# Swaps in an antibody Fv directed at YqfC

The binder covered a surface built mostly from strands and loops on YqfC, a sporulation protein from Clostridia. Exposed aliphatic and aromatic side chains lay there beside a strongly acidic turn. The binder was an antibody Fv, made of heavy-chain (HC) and light-chain (LC) variable domains.

Target sequence: MLKDWIQETQVLPEEIIQDIPVLYVLGQKEIKIMNYKKILHYSPEEMVLLLNANRLIVSGEALNIDYFNEDEICIRGHVISITYQSG

Starting design: VH: QVQLVQSGAEVKKPGSSVKVSCKASGGSFSDYSYSWVRQAPGQGLEYLGWILPIFDVTKYNEKFKGRVTITADKSTSTAYMELSSLRSEDTAVYYCARGDGGYSASPSSLYYWGQGTMVTVSS VL: DVVMTQSPLSLPVTLGQPASISCRSSQSVKNSLGKNYLYWFQQRPGQSPRRLIYKASNRDSGVPDRFSGSGSGTDFTLKISRVEAEDVGVYYCMQDGHSTITFGQGTKLEIK

Predicted structure:
């Protein structure tokens, strides 16, 4: 019922979500951030990303950028906290 | 306009090193990633690695296992690629490239390309 | 590493006829949001590569509309609806959906 309703009303779901940041977190070892705008700061202890309306702060130890492209960034290391900061 | 201008052709002996430069203009140098790609004569494209100068972060193709070093000089807006322990199979045209995104400095964009630098390794 | 396999490697085409180049990846290049990190480049004789298509199907500015990209996941196609003399060169697919960036072997397009 809910699944069917969602499918019938998903005329433009991809267009709606294409600007929404999406995070995938694998334990404390890896975080993927999709639909970010810009890397504002990087050090082994802190990564700051610009999102649509706010910033994402990833804090940890030995953080490194495994890869990034225009839509997603993969950070590996020991992740301690993930915080949104209003702009 | 964005322009990537590379250093001139080089002839090197086996076992030596080569350092190719890529001077960028037409934007904020540090806000973009710079990639290096090579092409042996008559062969395809091979990705070497990238640098993001603002944070001095690099990533290398594992196939080159410590032979390639990518650096940048923010004061001169220049990226560098150094390949050591040269072999005859390293004879190739070496390209630098940059993405086209404003806020995103993605190494995968590869929209702007330098003119290429021929490196010939011969005894 | 994600292996990118192009077919054919050599493509002789009569002027004005369509051309089609296949690219297959050993692993999916599609992310969880449905975006395909697959790119097409053209290298004319004696020139640097030029990006034609980004994210599988989007033409770059200034690329003629006779070029189109399609496909998803592991199977992708570059099509030229009517080959012109200026289309001679080598075409490469590239993926950036994984931690290493890899290219296909190239497809040499020639006018026969």
């Amino acid at each position: 019922m809910l699944k069917d309703w969602i499918q019938e009303t998903q005329v433009l779901p991809e267009e709606i979500i294409q600007d929404i940041p999406v995070l995938y977190v694998l334990g404390q070892k890896e975080i993927k951030i999709m639909n970010y705008k810009k890397i504002l700061h990087y050090s082994p202890e802190e990564m700051v990303l610009l999102l649509n309306a706010n910033r994402l702060i990833v804090s940890g130890e030995a953080l490194n950028i495994d890869y990034f492209n225009e839509d997603e960034i993969c950070i590996r290391g020991h992740v301690i906290s993930i915080t949104y900061q209003s702009g | 306009q964005v322009q990537l201008v590379q250093s001139g052709a080089e002839v090197k002996k086996p076992g030596s090193s080569v350092k190719v430069s890529c001077k960028a203009s037409g934007g904020s140098f540090s806000d973009y990633s710079y990639s290096w790609v090579r092409q042996a004569p008559g062969q395809g494209l091979e990705y070497l690695g990238w640098i993001l100068p603002i944070f001095d972060v690099t990533k290398y193709n594992e196939k080159f296992k410590g032979r390639v070093t990518i650096t940048a000089d923010k004061s001169t807006s220049t990226a560098y690629m150094e390949l050591s322990s040269l072999r005859s199979e390293d004879t190739a045209v070496y390209y630098c490239a940059r993405g086209d995104g404003g806020y995103s400095a993605s190494p995968s964009s590869l929209y702007y390309w330098g003119q290429g630098t021929m490196v010939t390794v011969s005894s | 590493d994600v292996v990118m396999t192009q077919s054919p490697l050599s493509l002789p085409v009569t002027l004005g006829q369509p051309a089609s180049i296949s690219c297959r990846s050993s692993q999916s290049v599609k992310n969880s949001l449905g975006k395909n990190y697959l790119y097409w480049f053209q290298q004319r004789p004696g020139q640097s590569p030029r990006r034609l298509i980004y994210k599988a199907s989007n033409r770059d500015s200034g690329v003629p509309d006779r070029f189109s990209g399609s496909g998803s996941g592991t199977d992708f196609t570059l099509k030229i609806s009517r080959v012109e003399a200026e289309d001679v060169g080598v075409y490469y697919c590239m993926q950036d959906g994984h931690s290493t960036i890899t290219f296909g072997q190239g497809t040499k397009l020639e006018i026969k």

Every structure and every effect on binding described here was computed by a model, and none was measured. Numbering runs sequentially along each chain and follows no antibody scheme. Binder residues carry HC or LC, and unprefixed residues belong to the target.

At the start, HC F55 lay against I39, L40, H41 and Y42, while HC W50, HC L52 and HC P107 gathered around F68. LC L33 rested on V22 and M34, and LC N31, LC K35, LC Y37 and LC K55 faced the acidic run of E70, D71 and E72.

## LC K30→Q

Under LC K30→Q, the predicted interface became stronger than that of the starting design. Neither side chain held a steady target contact from this CDR-L1 position, and elsewhere HC L52 lost its packing against F68. The swap removed a positive charge, but the contacts did not explain the gain. This variant became the running best.

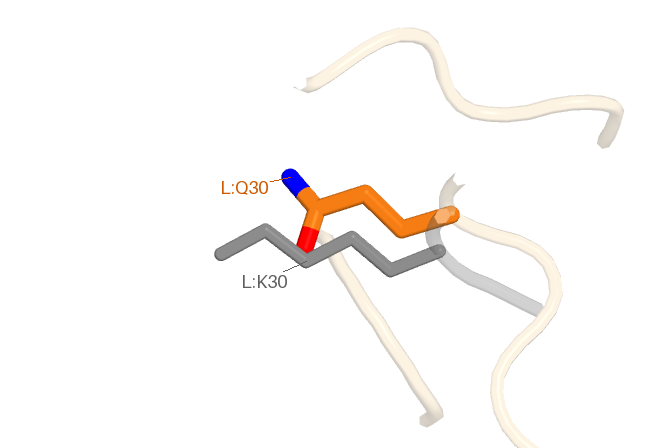
LC K30→Q is shown with the old side chain in gray and the new in orange; target residues, blue in the close-ups, are too distant to appear here. Each close-up shows one of several predicted models, with close polar atoms joined by dashes; the text counts only contacts that most of the models share.

## HC S33→A

Per the model, binding after HC S33→A moved upward relative to the running best. Serine and alanine both only grazed F68 from CDR-H1, and HC Y103 lost its contact with K38. Removing a hydroxyl beside an aromatic ring may have suited the nonpolar surroundings, although no new contact confirmed this. The swap was carried forward.

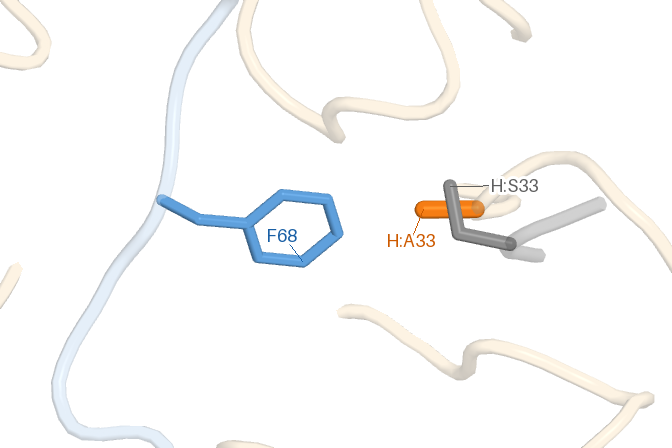
HC S33→A is shown beside target F68.

## HC F55→L + HC P107→I + LC Q30→E + LC L33→S

Given these four swaps, the model expected greatly diminished binding. In CDR-H2, HC L55 still reached I39, H41 and Y42, but missed L40. In CDR-L1, the small, polar LC S33 gave up the leucine's contacts with V22 and M34. HC I107 stayed against F68, and LC E30 remained off the target. Elsewhere, HC S106 left F68 and LC Y39 lost a hydrogen bond to E70.

Thinning two hydrophobic patches at once was a plausible cause, but no single swap could be blamed. None was kept.

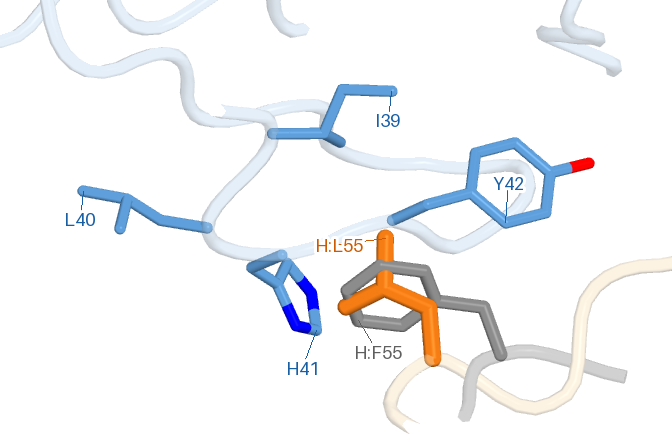
HC F55→L is shown with target I39, L40, H41 and Y42.

## LC S32→G

With LC S32→G, the modelled complex stayed about as stable as before. The CDR-L1 serine had leaned on Y24 and hydrogen-bonded to it, whereas glycine only brushed M1, L2 and M34. The bond to Y24 therefore appeared to contribute little, as often happens when water can take a partner's place. The running best retained serine.

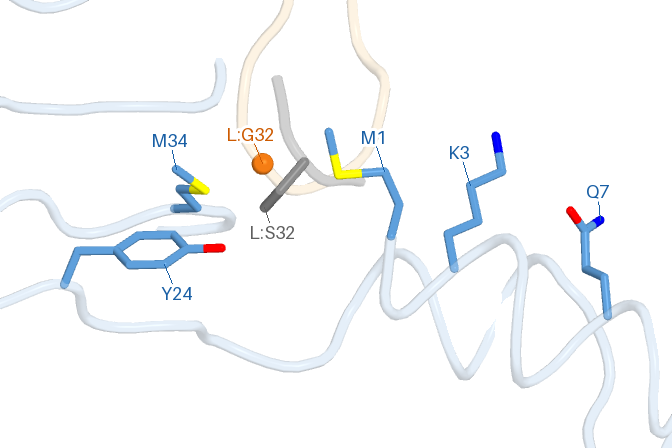
LC S32→G is shown with target M1, K3, Q7, Y24 and M34.

## LC N31→D

The LC N31→D swap seemed to do almost nothing to predicted binding. Aspartate preserved this CDR-L1 position's contact with M34, but replaced a hydrogen bond to E72 with a close approach of two negative charges. The hydrogen bonds from LC Y37 to D71 and LC Y39 to E70 also disappeared.

In exchange, HC S109 bonded to E70, the LC G97 backbone bonded to Y67, and LC Y37 settled against E72. These gains may have offset the repulsion. The swap was not adopted.

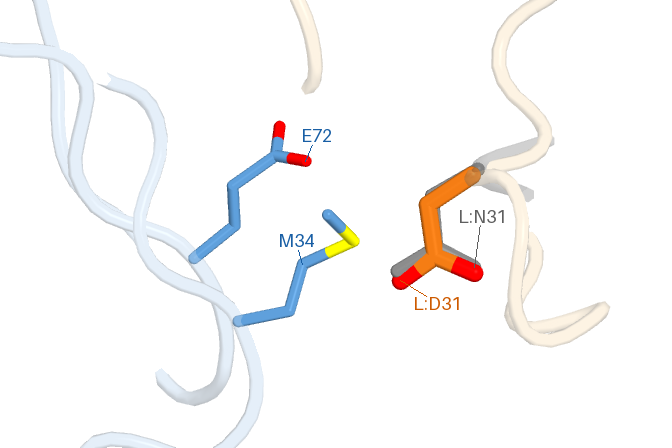
LC N31→D is shown with target M34 and E72.

## HC F55→M

Under HC F55→M, the predicted interface became much weaker. Methionine held I39, H41 and Y42 but lost L40. HC W50 also came away from I65, and LC S99 lost its hydrogen bond to D66. A new salt bridge from HC D31 to K38 and a hydrogen bond from HC S106 to the E70 backbone did not compensate.

Because this swap was made alone, it suggested that a flexible hydrophobic chain could not replace a broad, rigid ring on this strand. Phenylalanine stayed.

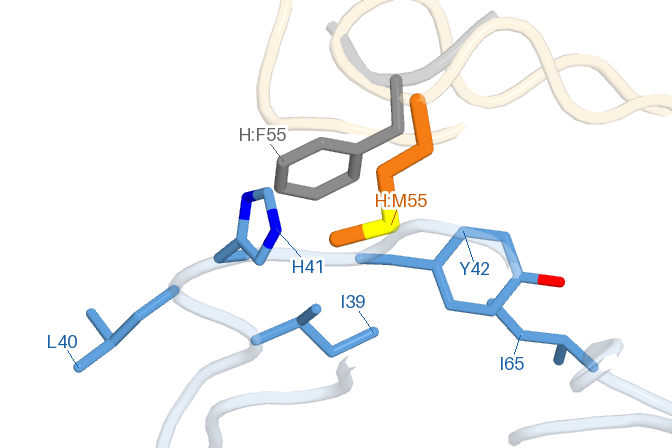
HC F55→M is shown with target I39, L40, H41, Y42 and I65.

## HC A105→T + LC K55→Y + LC D96→Q + LC G97→F

Given this combination, the model expected diminished binding. In CDR-L2, LC Y55 traded the lysine's salt bridge with D71 for a hydrogen bond to E70. In CDR-L3, LC Q96 lost a backbone hydrogen bond to N69, while LC F97 gained one to Y67. HC T105 merely skimmed F68, as alanine had.

Further off, HC K59 lay against D66 but lost its bond to that residue's backbone, LC L33 left V22, and LC K35 lost its bond to N35. The cost could not be assigned to one swap, and the variant was set aside.

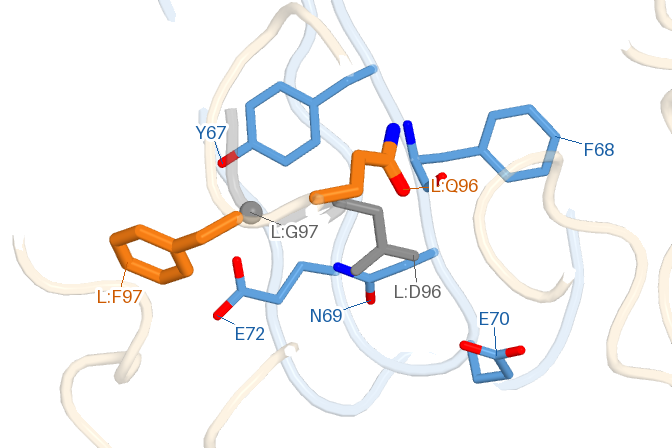
LC D96→Q + LC G97→F are shown with target Y67, F68, N69, E70 and E72.

## HC F55→V

Owing to HC F55→V, the modelled complex weakened sharply. Valine touched I39, H41 and Y42 but, like leucine and methionine, missed L40. As in the methionine variant, HC D31 and HC S106 gained polar contacts and LC S99 lost its bond to D66. HC L52 also returned to F68. The short, branched side chain probably covered too little of the strand, and the swap was dropped.

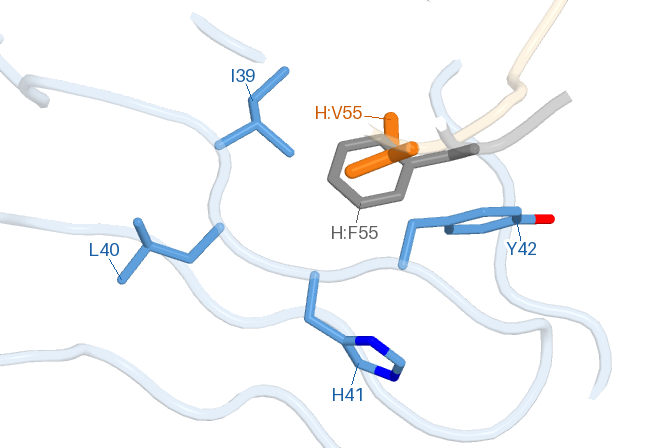
HC F55→V is shown against target I39, L40, H41 and Y42.

## LC K35→T

The LC K35→T swap seemed to make little difference in the model. From CDR-L1, lysine had lain against Q18 and D71, hydrogen-bonded to N35 and formed a salt bridge with D71. Threonine kept none of this, although LC Y37 gained contact with E72.

Pairing a lysine costs hydration and side-chain freedom, which may explain why so well connected a residue was dispensable. The running best was unchanged.

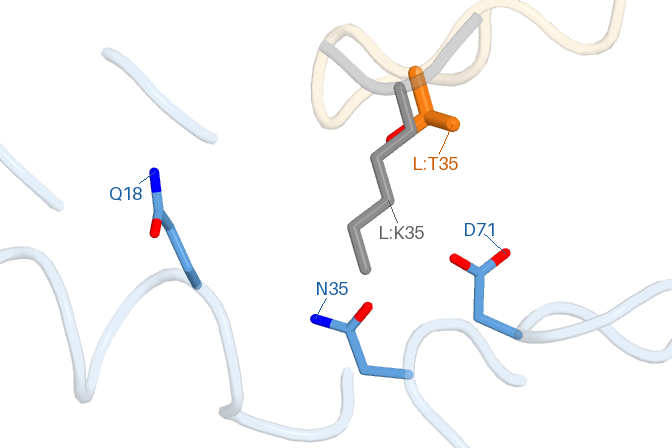
LC K35→T is shown with target Q18, N35 and D71.

## HC S106→H + HC S109→N + LC Y37→H + LC S99→N

Under these four swaps, the predicted interface became stronger. In CDR-H3, HC H106 kept the serine's contacts with F68 and N69 and extended to E70, while HC N109 lost a faint contact with E70. In CDR-L1, LC H37 reproduced the tyrosine's packing against N69 and D71 and its hydrogen bond to D71. In CDR-L3, LC N99 exchanged a hydrogen bond to D66 for contact with Y67. Links from LC L33 to V22, LC K35 to N35 and LC Y39 to E70 were lost.

Histidine offers a compact ring that can both pack and hydrogen-bond, which may have suited the acidic turn. The credit nevertheless belonged to the group, and all four swaps entered the running best.

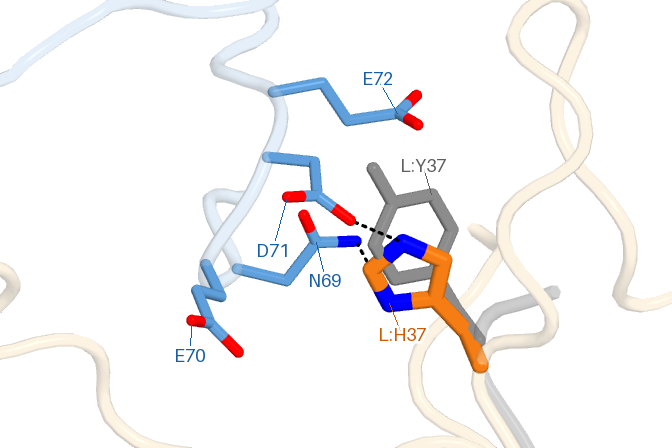
LC Y37→H is shown with target N69, E70, D71 and E72.

## HC Y103→K

Per the model, binding after HC Y103→K moved neither clearly up nor down. The CDR-H3 tyrosine had rested on K37. Lysine kept that contact, reached E70 and hydrogen-bonded to the Y36 backbone. Placing a positive charge near K37 may have cancelled the benefit of the added contacts. Tyrosine was retained.

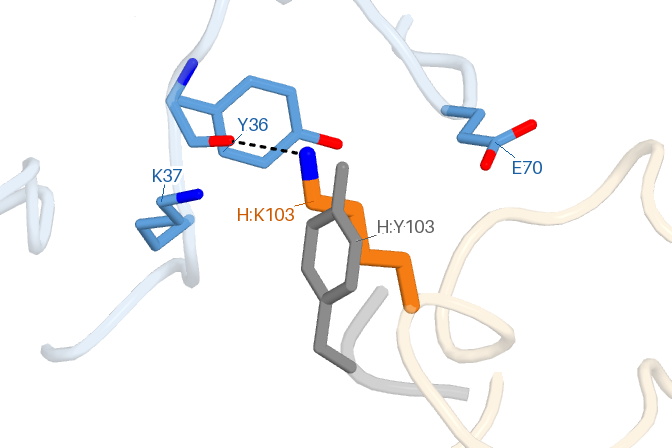
HC Y103→K is shown with target Y36, K37 and E70.

## HC S28→T + HC L52→I + HC H106→S + LC H37→Y

Given these swaps, the model expected far poorer binding. HC S106 lost the histidine's contact with F68, though it stayed against N69 and E70 and bonded to the E70 backbone. LC Y37 kept its position's contacts and added E72, HC I52 sat more firmly on F68, and HC T28 remained off the target. LC K35 regained its bond to N35 but no longer lay against D71.

Undoing both histidines hinted that at least one mattered. However, two other swaps came along, and the contacts did not explain the size of the drop. The running best stood.

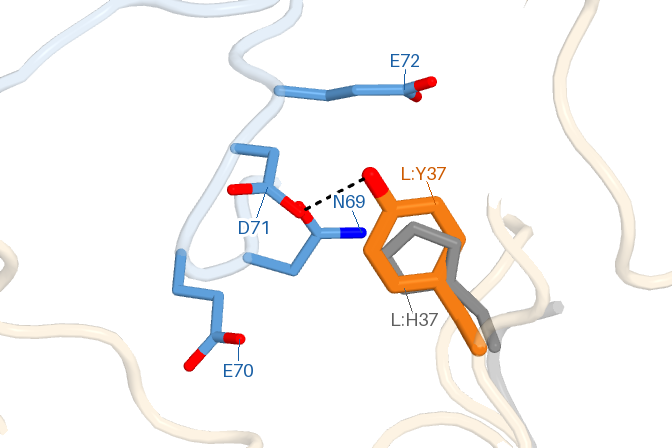
LC H37→Y is shown with target N69, E70, D71 and E72.

## LC L33→I + LC H37→E + LC G97→P + LC H98→R

Owing to this set of swaps, the modelled complex weakened. LC E37 bonded to N69 but placed a negative charge beside D71, the histidine's former hydrogen-bond partner. LC R98 pressed closer to Y67 but brought a positive charge near target K32. LC I33 kept M34 and added D71, while LC P97 made only glancing contacts.

HC K59 lost its salt bridge with D66, and LC N31 let go of M34 and E72. These losses and the two like-charge pairs probably outweighed new HC packing against F68, K38 and E70. The variant was not kept.

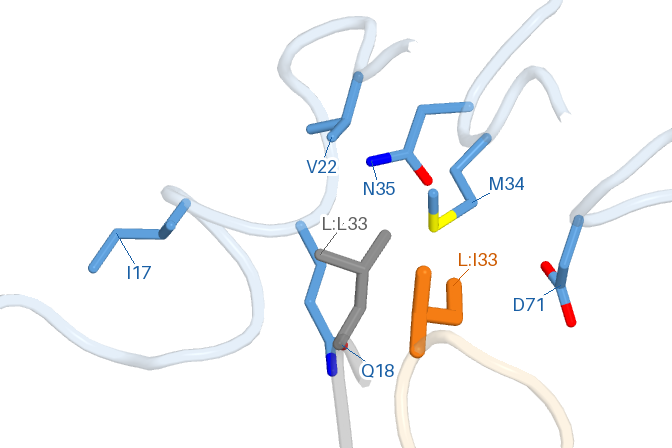
LC L33→I is shown with target I17, Q18, V22, M34, N35 and D71.

## HC F55→I

The HC F55→I swap seemed to hurt predicted binding. Isoleucine retained I39 and Y42 but lost L40 and H41. No contacts changed elsewhere, so reduced coverage of the strand was the simplest explanation, consistent with the other replacements at this position. Phenylalanine again stayed.

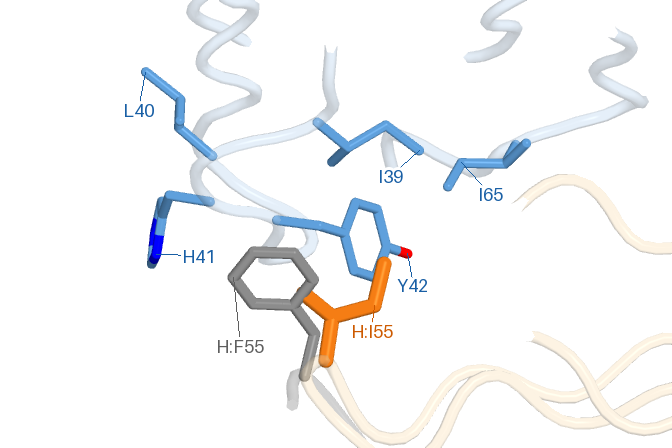
HC F55→I is shown with target I39, L40, H41, Y42 and I65.

## LC K55→G

Under LC K55→G, the predicted interface became neither appreciably stronger nor weaker. The CDR-L2 lysine had formed salt bridges with E70 and D71, and glycine made no lasting contact. As with LC K35, the charge pairing may have barely repaid the cost of shedding water. The swap was not carried forward.

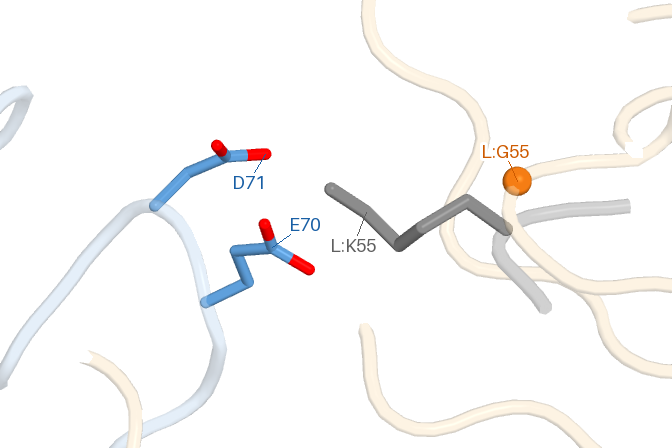
LC K55→G is shown with target E70 and D71.

## HC F55→I + HC H106→L + LC S32→I + LC H37→R

Per the model, binding after these swaps moved steeply downward. HC I55 again missed L40 and H41, and HC L106 lost F68 and N69, only grazing E70. LC I32 traded the hydrogen bond to Y24 for contact with M34. LC R37 stayed against N69 and D71, with salt bridges to E70 and D71 replacing the histidine's hydrogen bond. LC N31 shifted from M34 and E72 to D71, and LC N99 left Y67.

The drop exceeded that for HC F55→I alone, suggesting that the other three swaps together added a cost despite the new salt bridges. None was adopted.

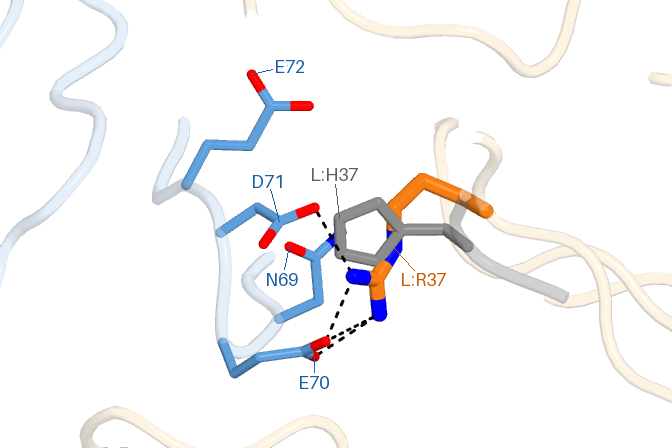
LC H37→R is shown with target N69, E70, D71 and E72.

## The final design

The best design overall carried HC S33→A + HC S106→H + HC S109→N + LC K30→Q + LC Y37→H + LC S99→N. It was predicted to bind far better than the start, and the model was confident in its interface.

Final design: VH: QVQLVQSGAEVKKPGSSVKVSCKASGGSFSDYAYSWVRQAPGQGLEYLGWILPIFDVTKYNEKFKGRVTITADKSTSTAYMELSSLRSEDTAVYYCARGDGGYSAHPSNLYYWGQGTMVTVSS VL: DVVMTQSPLSLPVTLGQPASISCRSSQSVQNSLGKNHLYWFQQRPGQSPRRLIYKASNRDSGVPDRFSGSGSGTDFTLKISRVEAEDVGVYYCMQDGHNTITFGQGTKLEIK

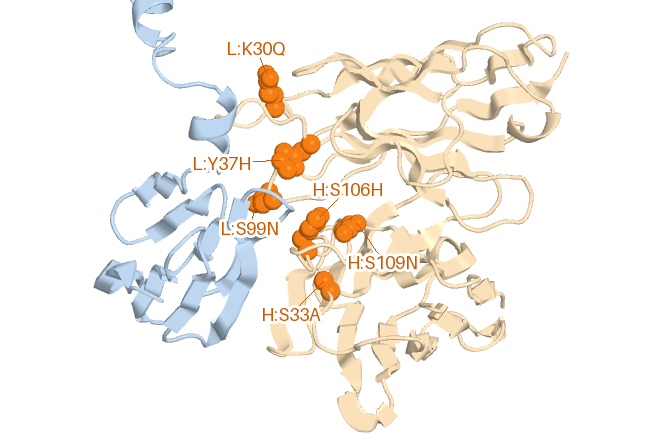
The whole final complex is shown with the target in pale blue, the binder in pale orange and the side chains that differ from the start as orange spheres.

## What YqfC asked of a binder

The predictions most clearly favored phenylalanine at HC 55, spanning the strand from I39 to Y42. Every replacement lost L40, and no other aromatic residue was tried. A second nonpolar cluster surrounded F68, formed by HC W50, HC H106 and HC P107, with alanine preferred over serine nearby at HC 33. LC L33 covered M34, and HC K59 paired with D66, though neither was tested alone.

Along the turn from N69 to D71, the predictions favored compact polar rings at HC 106 and LC 37, as part of a group with asparagines at HC 109 and LC 99. They also preferred glutamine to lysine at LC 30, for no visible reason. The salt bridges of LC K35 and LC K55 and the hydrogen bond of LC S32 were each dispensable when removed separately.

The model argued against smaller or more flexible aliphatic side chains at HC 55. Less directly, the combined swaps warned against stripping hydrophobic cover from M34, setting like charges side by side, and relying on new salt bridges to make up for lost packing.